Researcher: The target is a HicA family toxin of a type II toxin-antitoxin system from Methanospirillum: MPSRKFVALLTKGNARLIRQRGTSHAIFERISGGIKYHAPVVMAKDELSSHYMLIVLRQLGFTDDEIEDLLG

The starting nanobody, numbered sequentially along its chain, is: QVQLQESGGGLVQAGGSLRLSCAVSGSDYEILITGWYRQAPGKQREFVASINVFDGTNYRDSVKGRFTISRDNAKNTVYLQMNSLKPEDTAVYYCNADAIYLDRPGLLGEYWGQGTQVTVSS

Co-folded model of the target and the binder:
Amino acid sequence: MPSRKFVALLTKGNARLIRQRGTSHAIFERISGGIKYHAPVVMAKDELSSHYMLIVLRQLGFTDDEIEDLLG
Amino acid sequence: QVQLQESGGGLVQAGGSLRLSCAVSGSDYEILITGWYRQAPGKQREFVASINVFDGTNYRDSVKGRFTISRDNAKNTVYLQMNSLKPEDTAVYYCNADAIYLDRPGLLGEYWGQGTQVTVSS
Repeated sequence: MPSRKFVALLTKGNARLIRQRGTSHAIFERISGGIKYHAPVVMAKDELSSHYMLIVLRQLGFTDDEIEDLLG
Repeated sequence: QVQLQESGGGLVQAGGSLRLSCAVSGSDYEILITGWYRQAPGKQREFVASINVFDGTNYRDSVKGRFTISRDNAKNTVYLQMNSLKPEDTAVYYCNADAIYLDRPGLLGEYWGQGTQVTVSS
């Protein structure tokens, strides 16, 4: 899926961009259960792999159930 | 605490090459993104290149094909190989990193080196 769609899903899951590094790298933060999680996200790519998206989601503290609900 | 040390700057003629190094020291951290920024006199600091923890790379358009960022995890060092250098590349180059501490969840830090001068003569 494109980066813009993945970023929309991250936002729906309460992750937000907190720091921009150049044109395509950003740090997202998600707060869940009182814990802050951080992951780098590629912002301007036409196609992200499922493997990459799962690694980012897990690093942002999404559980397997939350990932299933978010992705559908 | 994470510390960054740049090296490899200097004076080079146009068309030449330099390799910058950024050695990262400290314990109990994970680096999320490491990158290079540069600042010429009288100009704003600008992004040059970055590499993230997943080996994804990103480059300023004006350096694509000429500069290559890479990482050696065994040495905790990030490199910027700069080829086909132009006078417009003259600047102080800064290493930058975003890191989290593994023993203090939720603590995100931003770190900068002191900079290394790159001068490209025509």

How does it sit?

Modeller: Structures and binding effects here are presumably sensible computed guesses, not measurements. CDR1 lies against target R21, I27, H38 and P40. CDR2 runs from target S24 and H25 across P40 to a helix, while CDR3 pairs acidic side chains with target R19 and R21.

Researcher: The first candidate carries S50Y and F54L, in CDR2. S50 hydrogen-bonds to target H25, and F54 rests on target P40 and helix residues Y52, I55, V56 and Q59.

Modeller: Predicted affinity falls sharply, with no reliable pose. Tyrosine may crowd H25, or leucine may cover the hydrophobic patch poorly.

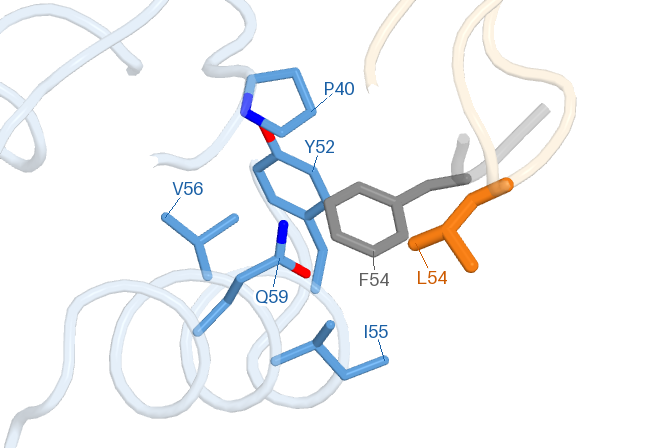
F54L overlaid on the earlier pose near target P40, I55 and V56, with old side chains gray, new ones orange and target residues blue. The close-ups each come from a single predicted structure, whose polar contacts are dashed; the description keeps to bonds found in a majority of the models.

Researcher: What about I33N, V53D and N58G? I33 touches target R21, I27 and P40, V53 touches P40, and N58 contacts S24 and H25.

Modeller: Predicted affinity is about level, so the starting design stays. The pose changes: N33 meets target I55 and hydrogen-bonds to Q59, while D53 and G58 make only glancing contact. This says little about the original arrangement.

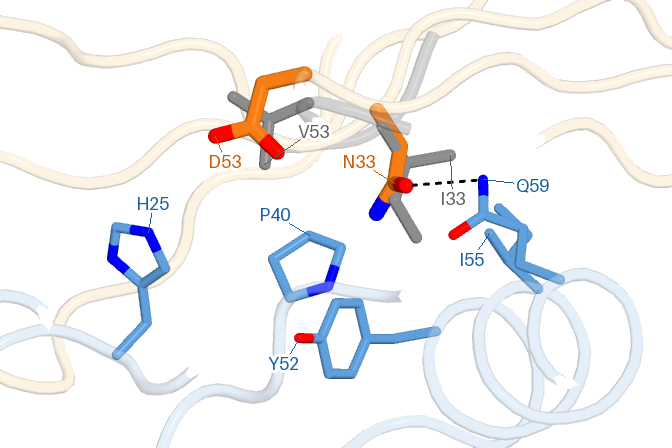
I33N and V53D near target H25, P40, I55 and Q59, with the old binder overlaid on the new pose.

Researcher: Next come L32R, I33M and E110H. L32 and I33 share target I27 and P40, and CDR3's E110 forms a salt bridge with target R21.

Modeller: A large drop in predicted affinity leaves no dependable pose. Putting charge on a nonpolar patch and removing a salt bridge are both plausible costs.

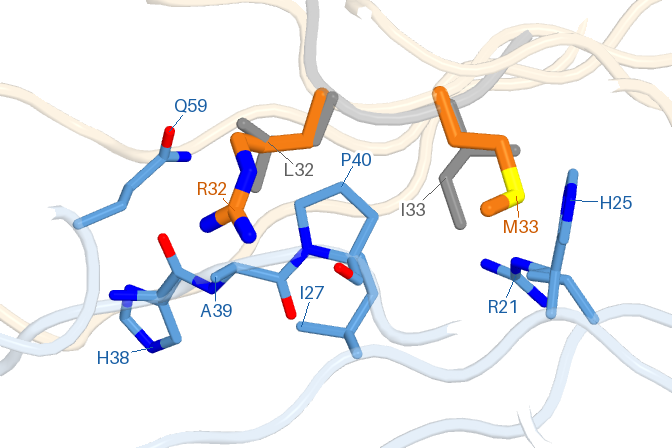
L32R and I33M overlaid on the earlier pose near target R21, I27, H38 and P40.

Researcher: And I33Y, N52D and G56V? Besides I33's contacts, N52 lies against target H25 and P40, and G56 grazes H25.

Modeller: Predicted affinity increases, making this the best design so far. Y33 rests on target R21 and H25, D52 hydrogen-bonds to H25 as S50 lets go, and V56 reaches target V42 and Y52. The added packing and the carboxylate may both help.

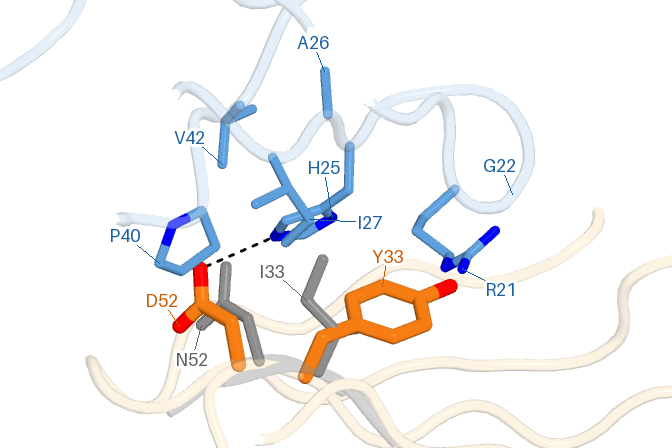
I33Y and N52D beside target R21, H25 and P40.

Researcher: From there, F54Q and D98Y? F54 covers target P40 and the helix, and CDR3's D98 pairs with target R19 and R21.

Modeller: The model finds no convincing pose, and predicted affinity plunges. Losing either the hydrophobic ring or the complementary charge could explain it.

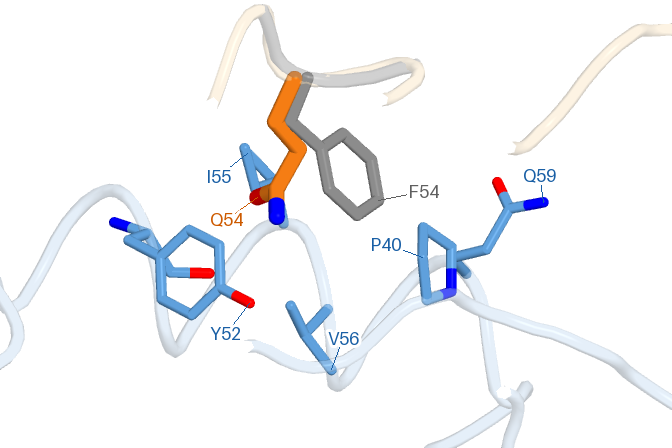
F54Q overlaid on the earlier pose near target P40, I55, V56 and Q59.

Researcher: Suppose S50Y comes with F54M? S50 now only brushes target H25, and F54 still meets the helix.

Modeller: Predicted affinity is again far lower, without a trustworthy pose. Methionine may not substitute for a flat ring, but the recurring S50Y could be responsible.

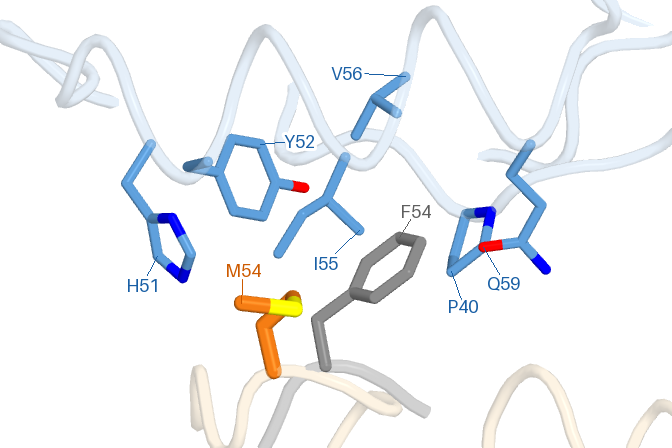
F54M beside target P40, I55, V56 and Q59.

Researcher: How about L32V, S50A and D52N? L32 touches target H38 and P40, S50 skims H25, and D52 hydrogen-bonds to it.

Modeller: These conservative mutations greatly reduce predicted affinity and leave the pose uncertain. The starting design accommodated N52, so the shorter valine or the combination may matter.

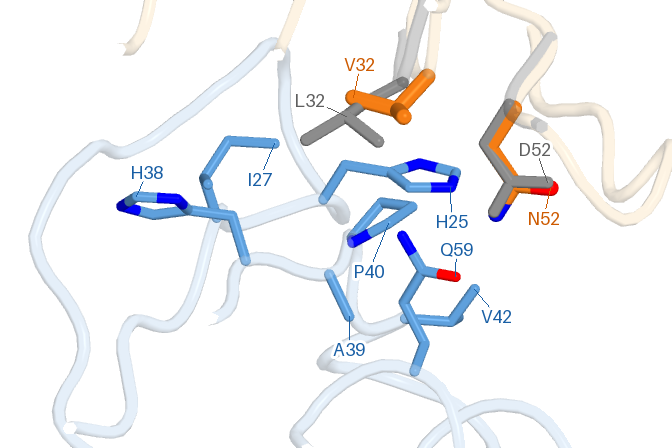
L32V and D52N overlaid on the earlier pose near target H25, H38 and P40.

Researcher: Then D52L and L108E? D52 holds target H25, and CDR3's L108 lies against target R19 and H38.

Modeller: Predicted affinity decreases steeply, and no clear pose emerges. Leucine's side chain cannot hydrogen-bond, and glutamate may spoil nonpolar packing despite the nearby arginine.

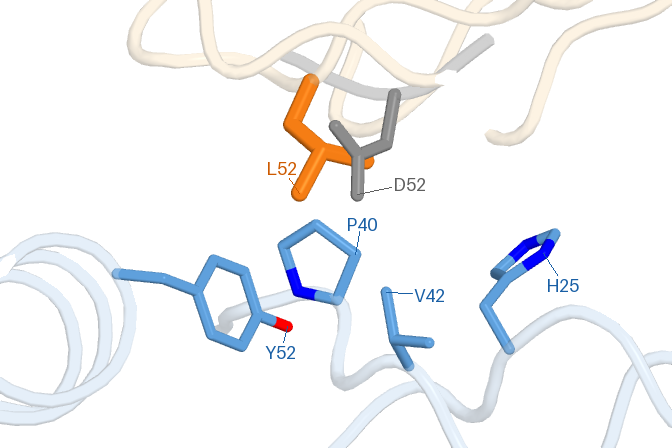
D52L beside target H25, P40 and V42.

Researcher: What do E30Q and L107D do? CDR1's E30 hydrogen-bonds to target Q59, and CDR3's L107 has no lasting contact.

Modeller: They raise predicted affinity, and both carry forward. Q30 keeps the bond and D107 finds no stable partner, so the contacts don't explain the gain.

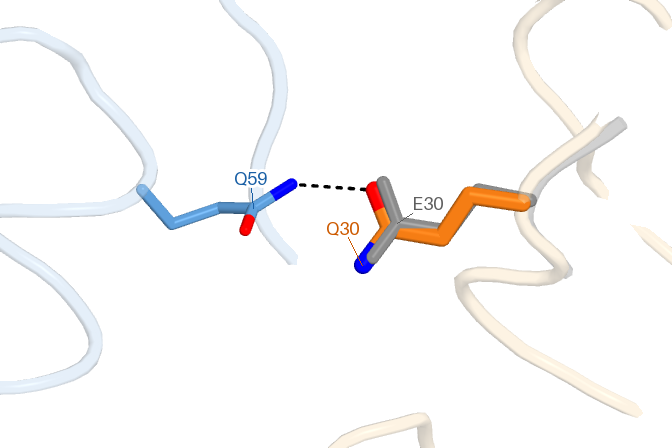
E30Q beside target Q59.

Researcher: On that background, Q30R and V56D? Q30 bonds to target Q59, and V56 sits against target V42 and Y52.

Modeller: Predicted affinity goes down. R30 retains the bond, while D56 gains a salt bridge to target K45 but loses target Y52. The charge pair may not repay the lost hydrophobic contact.

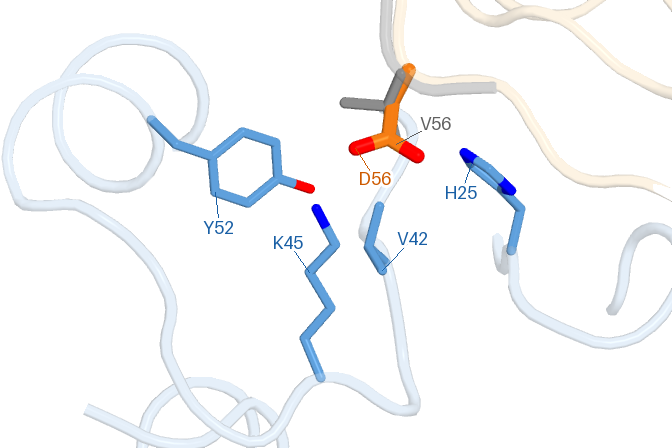
V56D beside target V42, K45 and Y52.

Researcher: And D52Y with V56R, replacing the bond to target H25 and the valine against target V42 and Y52?

Modeller: The decrease in predicted affinity is large. The new tyrosine touches target H25 and P40 without the hydrogen bond, and R56 approaches target K45. The missing bond and repulsion between positive charges probably both hurt.

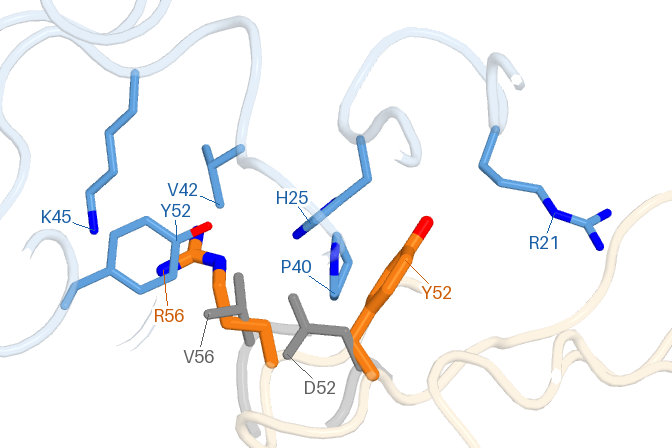
V56R and D52Y beside target H25, P40, V42 and K45.

Researcher: Consider D52M, D98S and G106K. D52 holds target H25, D98 pairs with R19 and R21, and CDR3's G106 grazes target K36 and H38.

Modeller: Predicted affinity drops heavily, with no credible pose. Removing acids and adding lysine likely suits this basic surface poorly.

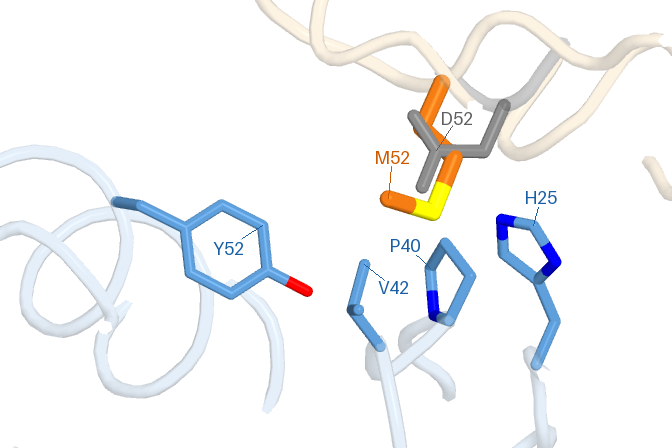
D52M beside target H25, P40 and V42.

Researcher: What of D52E and G109I? D52 bonds to target H25, and the backbone of CDR3's G109 bonds to target R19.

Modeller: Predicted affinity decreases. E52 keeps only target P40, and I109 just brushes R19. Glutamate has the same charge but may be too long, though the lost backbone bond could also contribute.

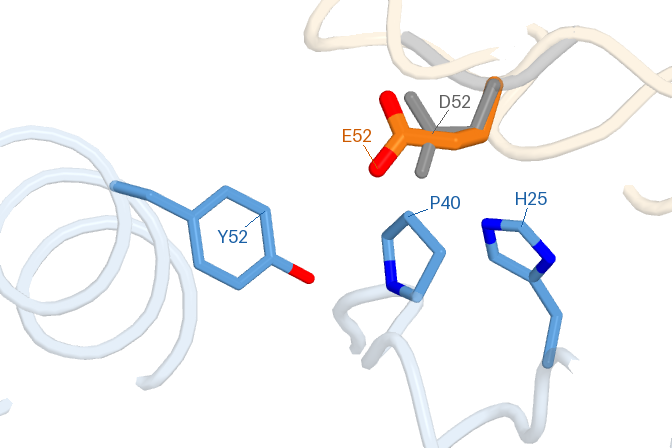
D52E beside target H25 and P40.

Researcher: Now Q30T and Y33I? Q30 bonds to target Q59, and Y33 rests on target R21 and H25.

Modeller: This candidate has lower predicted affinity. T30 loses Q59, perhaps being too short. I33 adds target I27 and P40, yet touching more residues does not guarantee a better fit.

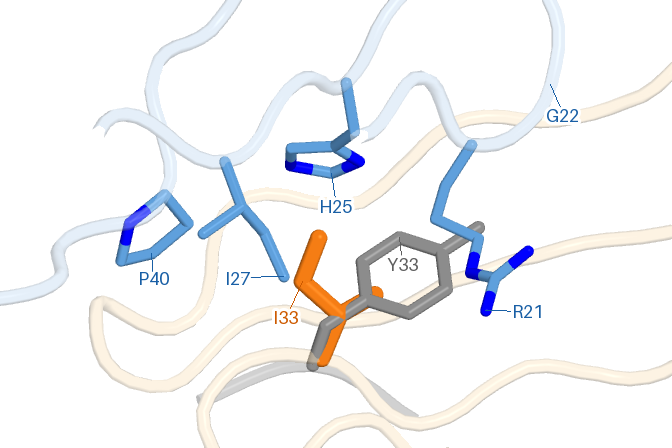
Y33I beside target R21, H25, I27 and P40.

Researcher: And N58D alone? In CDR2, N58 hydrogen-bonds to target T23 and S24.

Modeller: Predicted affinity rises, giving a new best design so far. D58 bonds to both the side chains and the backbone of those loop residues. A carboxylate probably accepts their hydroxyl and NH hydrogens better than an amide does.

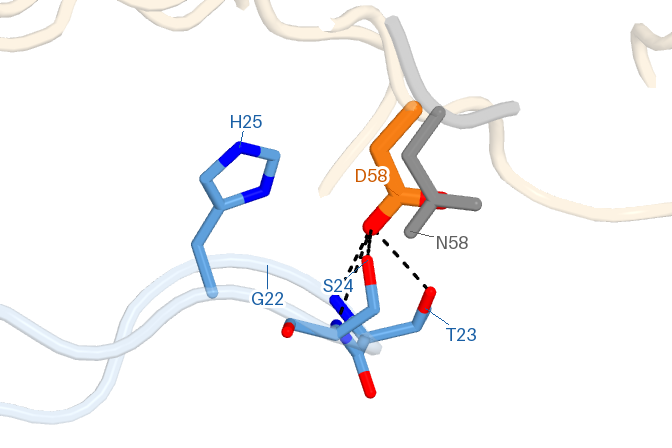
N58D beside target G22, T23, S24 and H25.

Researcher: Building on that, Y33P and D58P? Y33 touches target R21 and H25 and bonds to the G22 backbone, while D58 grips T23 and S24.

Modeller: Predicted affinity collapses, and the pose is unresolved. Proline removes those side-chain bonds and may distort the binder's backbone.

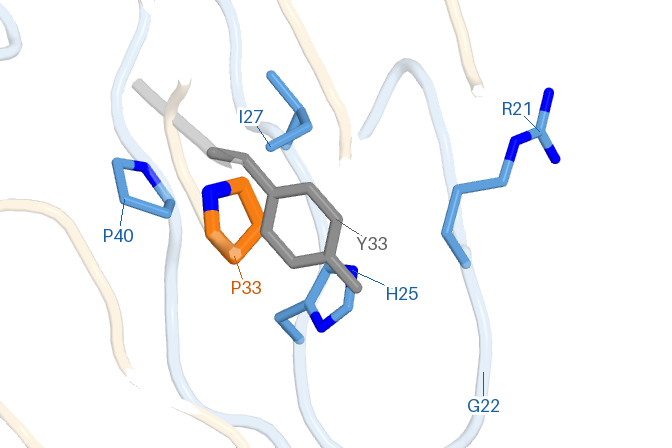
Y33P beside target R21, G22 and H25.

Researcher: What about I100V and P105L in CDR3? I100 touches target H38, and P105 has no consistent contact.

Modeller: There is an increase in predicted affinity, and both are kept. V100 retains H38, and L105 skims target G34 to K36. Neighbouring binder R104 now lies against target I35 and Y37 and pairs backbones with K36. Removing proline may let the loop settle along that strand, though neither mutation is isolated.

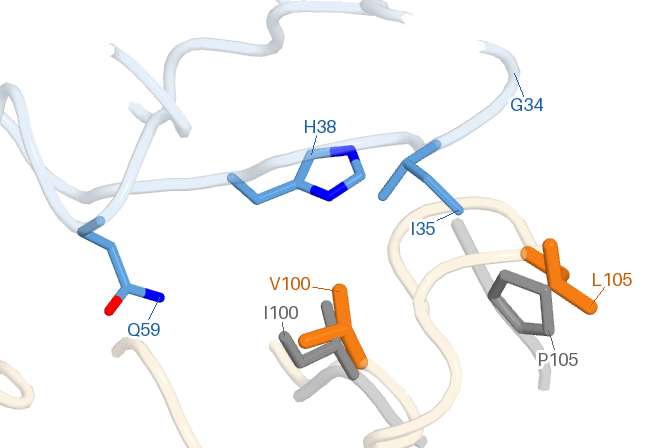
I100V and P105L beside target G34, I35 and H38.

Researcher: And V56N with L108S? V56 touches target H25 and V42, and L108 spans target I18, R19, I27 and H38.

Modeller: Predicted affinity declines sharply. N56 keeps only V42, and S108 keeps H38 and hydrogen-bonds to R19. That bond apparently cannot replace the lost nonpolar packing.

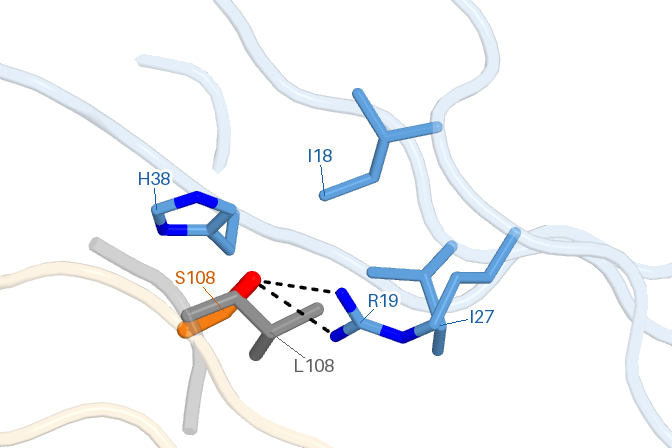
L108S beside target I18, R19, I27 and H38.

Researcher: Which design is best overall?

Modeller: The one combining E30Q, I33Y, N52D, G56V, N58D, I100V, P105L and L107D. Its modelled interface is confident, and its predicted affinity is far above the start: QVQLQESGGGLVQAGGSLRLSCAVSGSDYQILYTGWYRQAPGKQREFVASIDVFDVTDYRDSVKGRFTISRDNAKNTVYLQMNSLKPEDTAVYYCNADAVYLDRLGDLGEYWGQGTQVTVSS

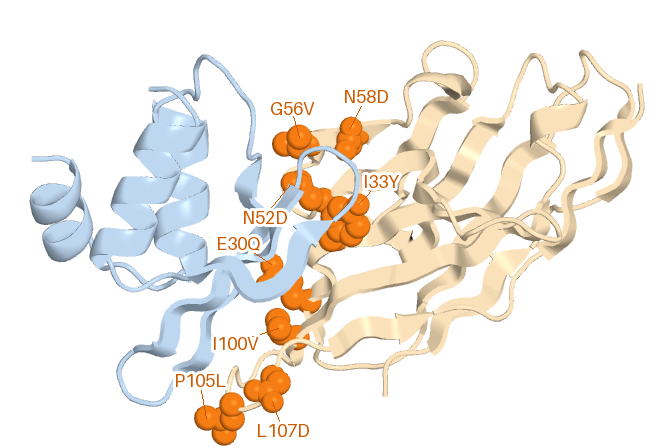
The whole final complex, target pale blue and binder pale orange, with side chains that differ from the start as orange spheres.

Researcher: So what does this target want?

Modeller: The predictions favor short acids at binder positions 52 and 58, facing target H25 and the T23–S24 loop, plus D98 and E110 opposite target R19 and R21. They favor aromatic Y33 against target R21 and H25, and F54 against target P40 and the helix. Binder L32, V56 and L108 supply nonpolar packing, Q30 reaches target Q59, and CDR3 runs along the target's K36 strand.

They disfavor longer side chains at binder 52, tyrosine at 50, prolines at 33 and 58, polar replacements at 56 or 108, and added positive charge near target lysines. Most mutations come in groups, so N58D is the clearest individual lesson.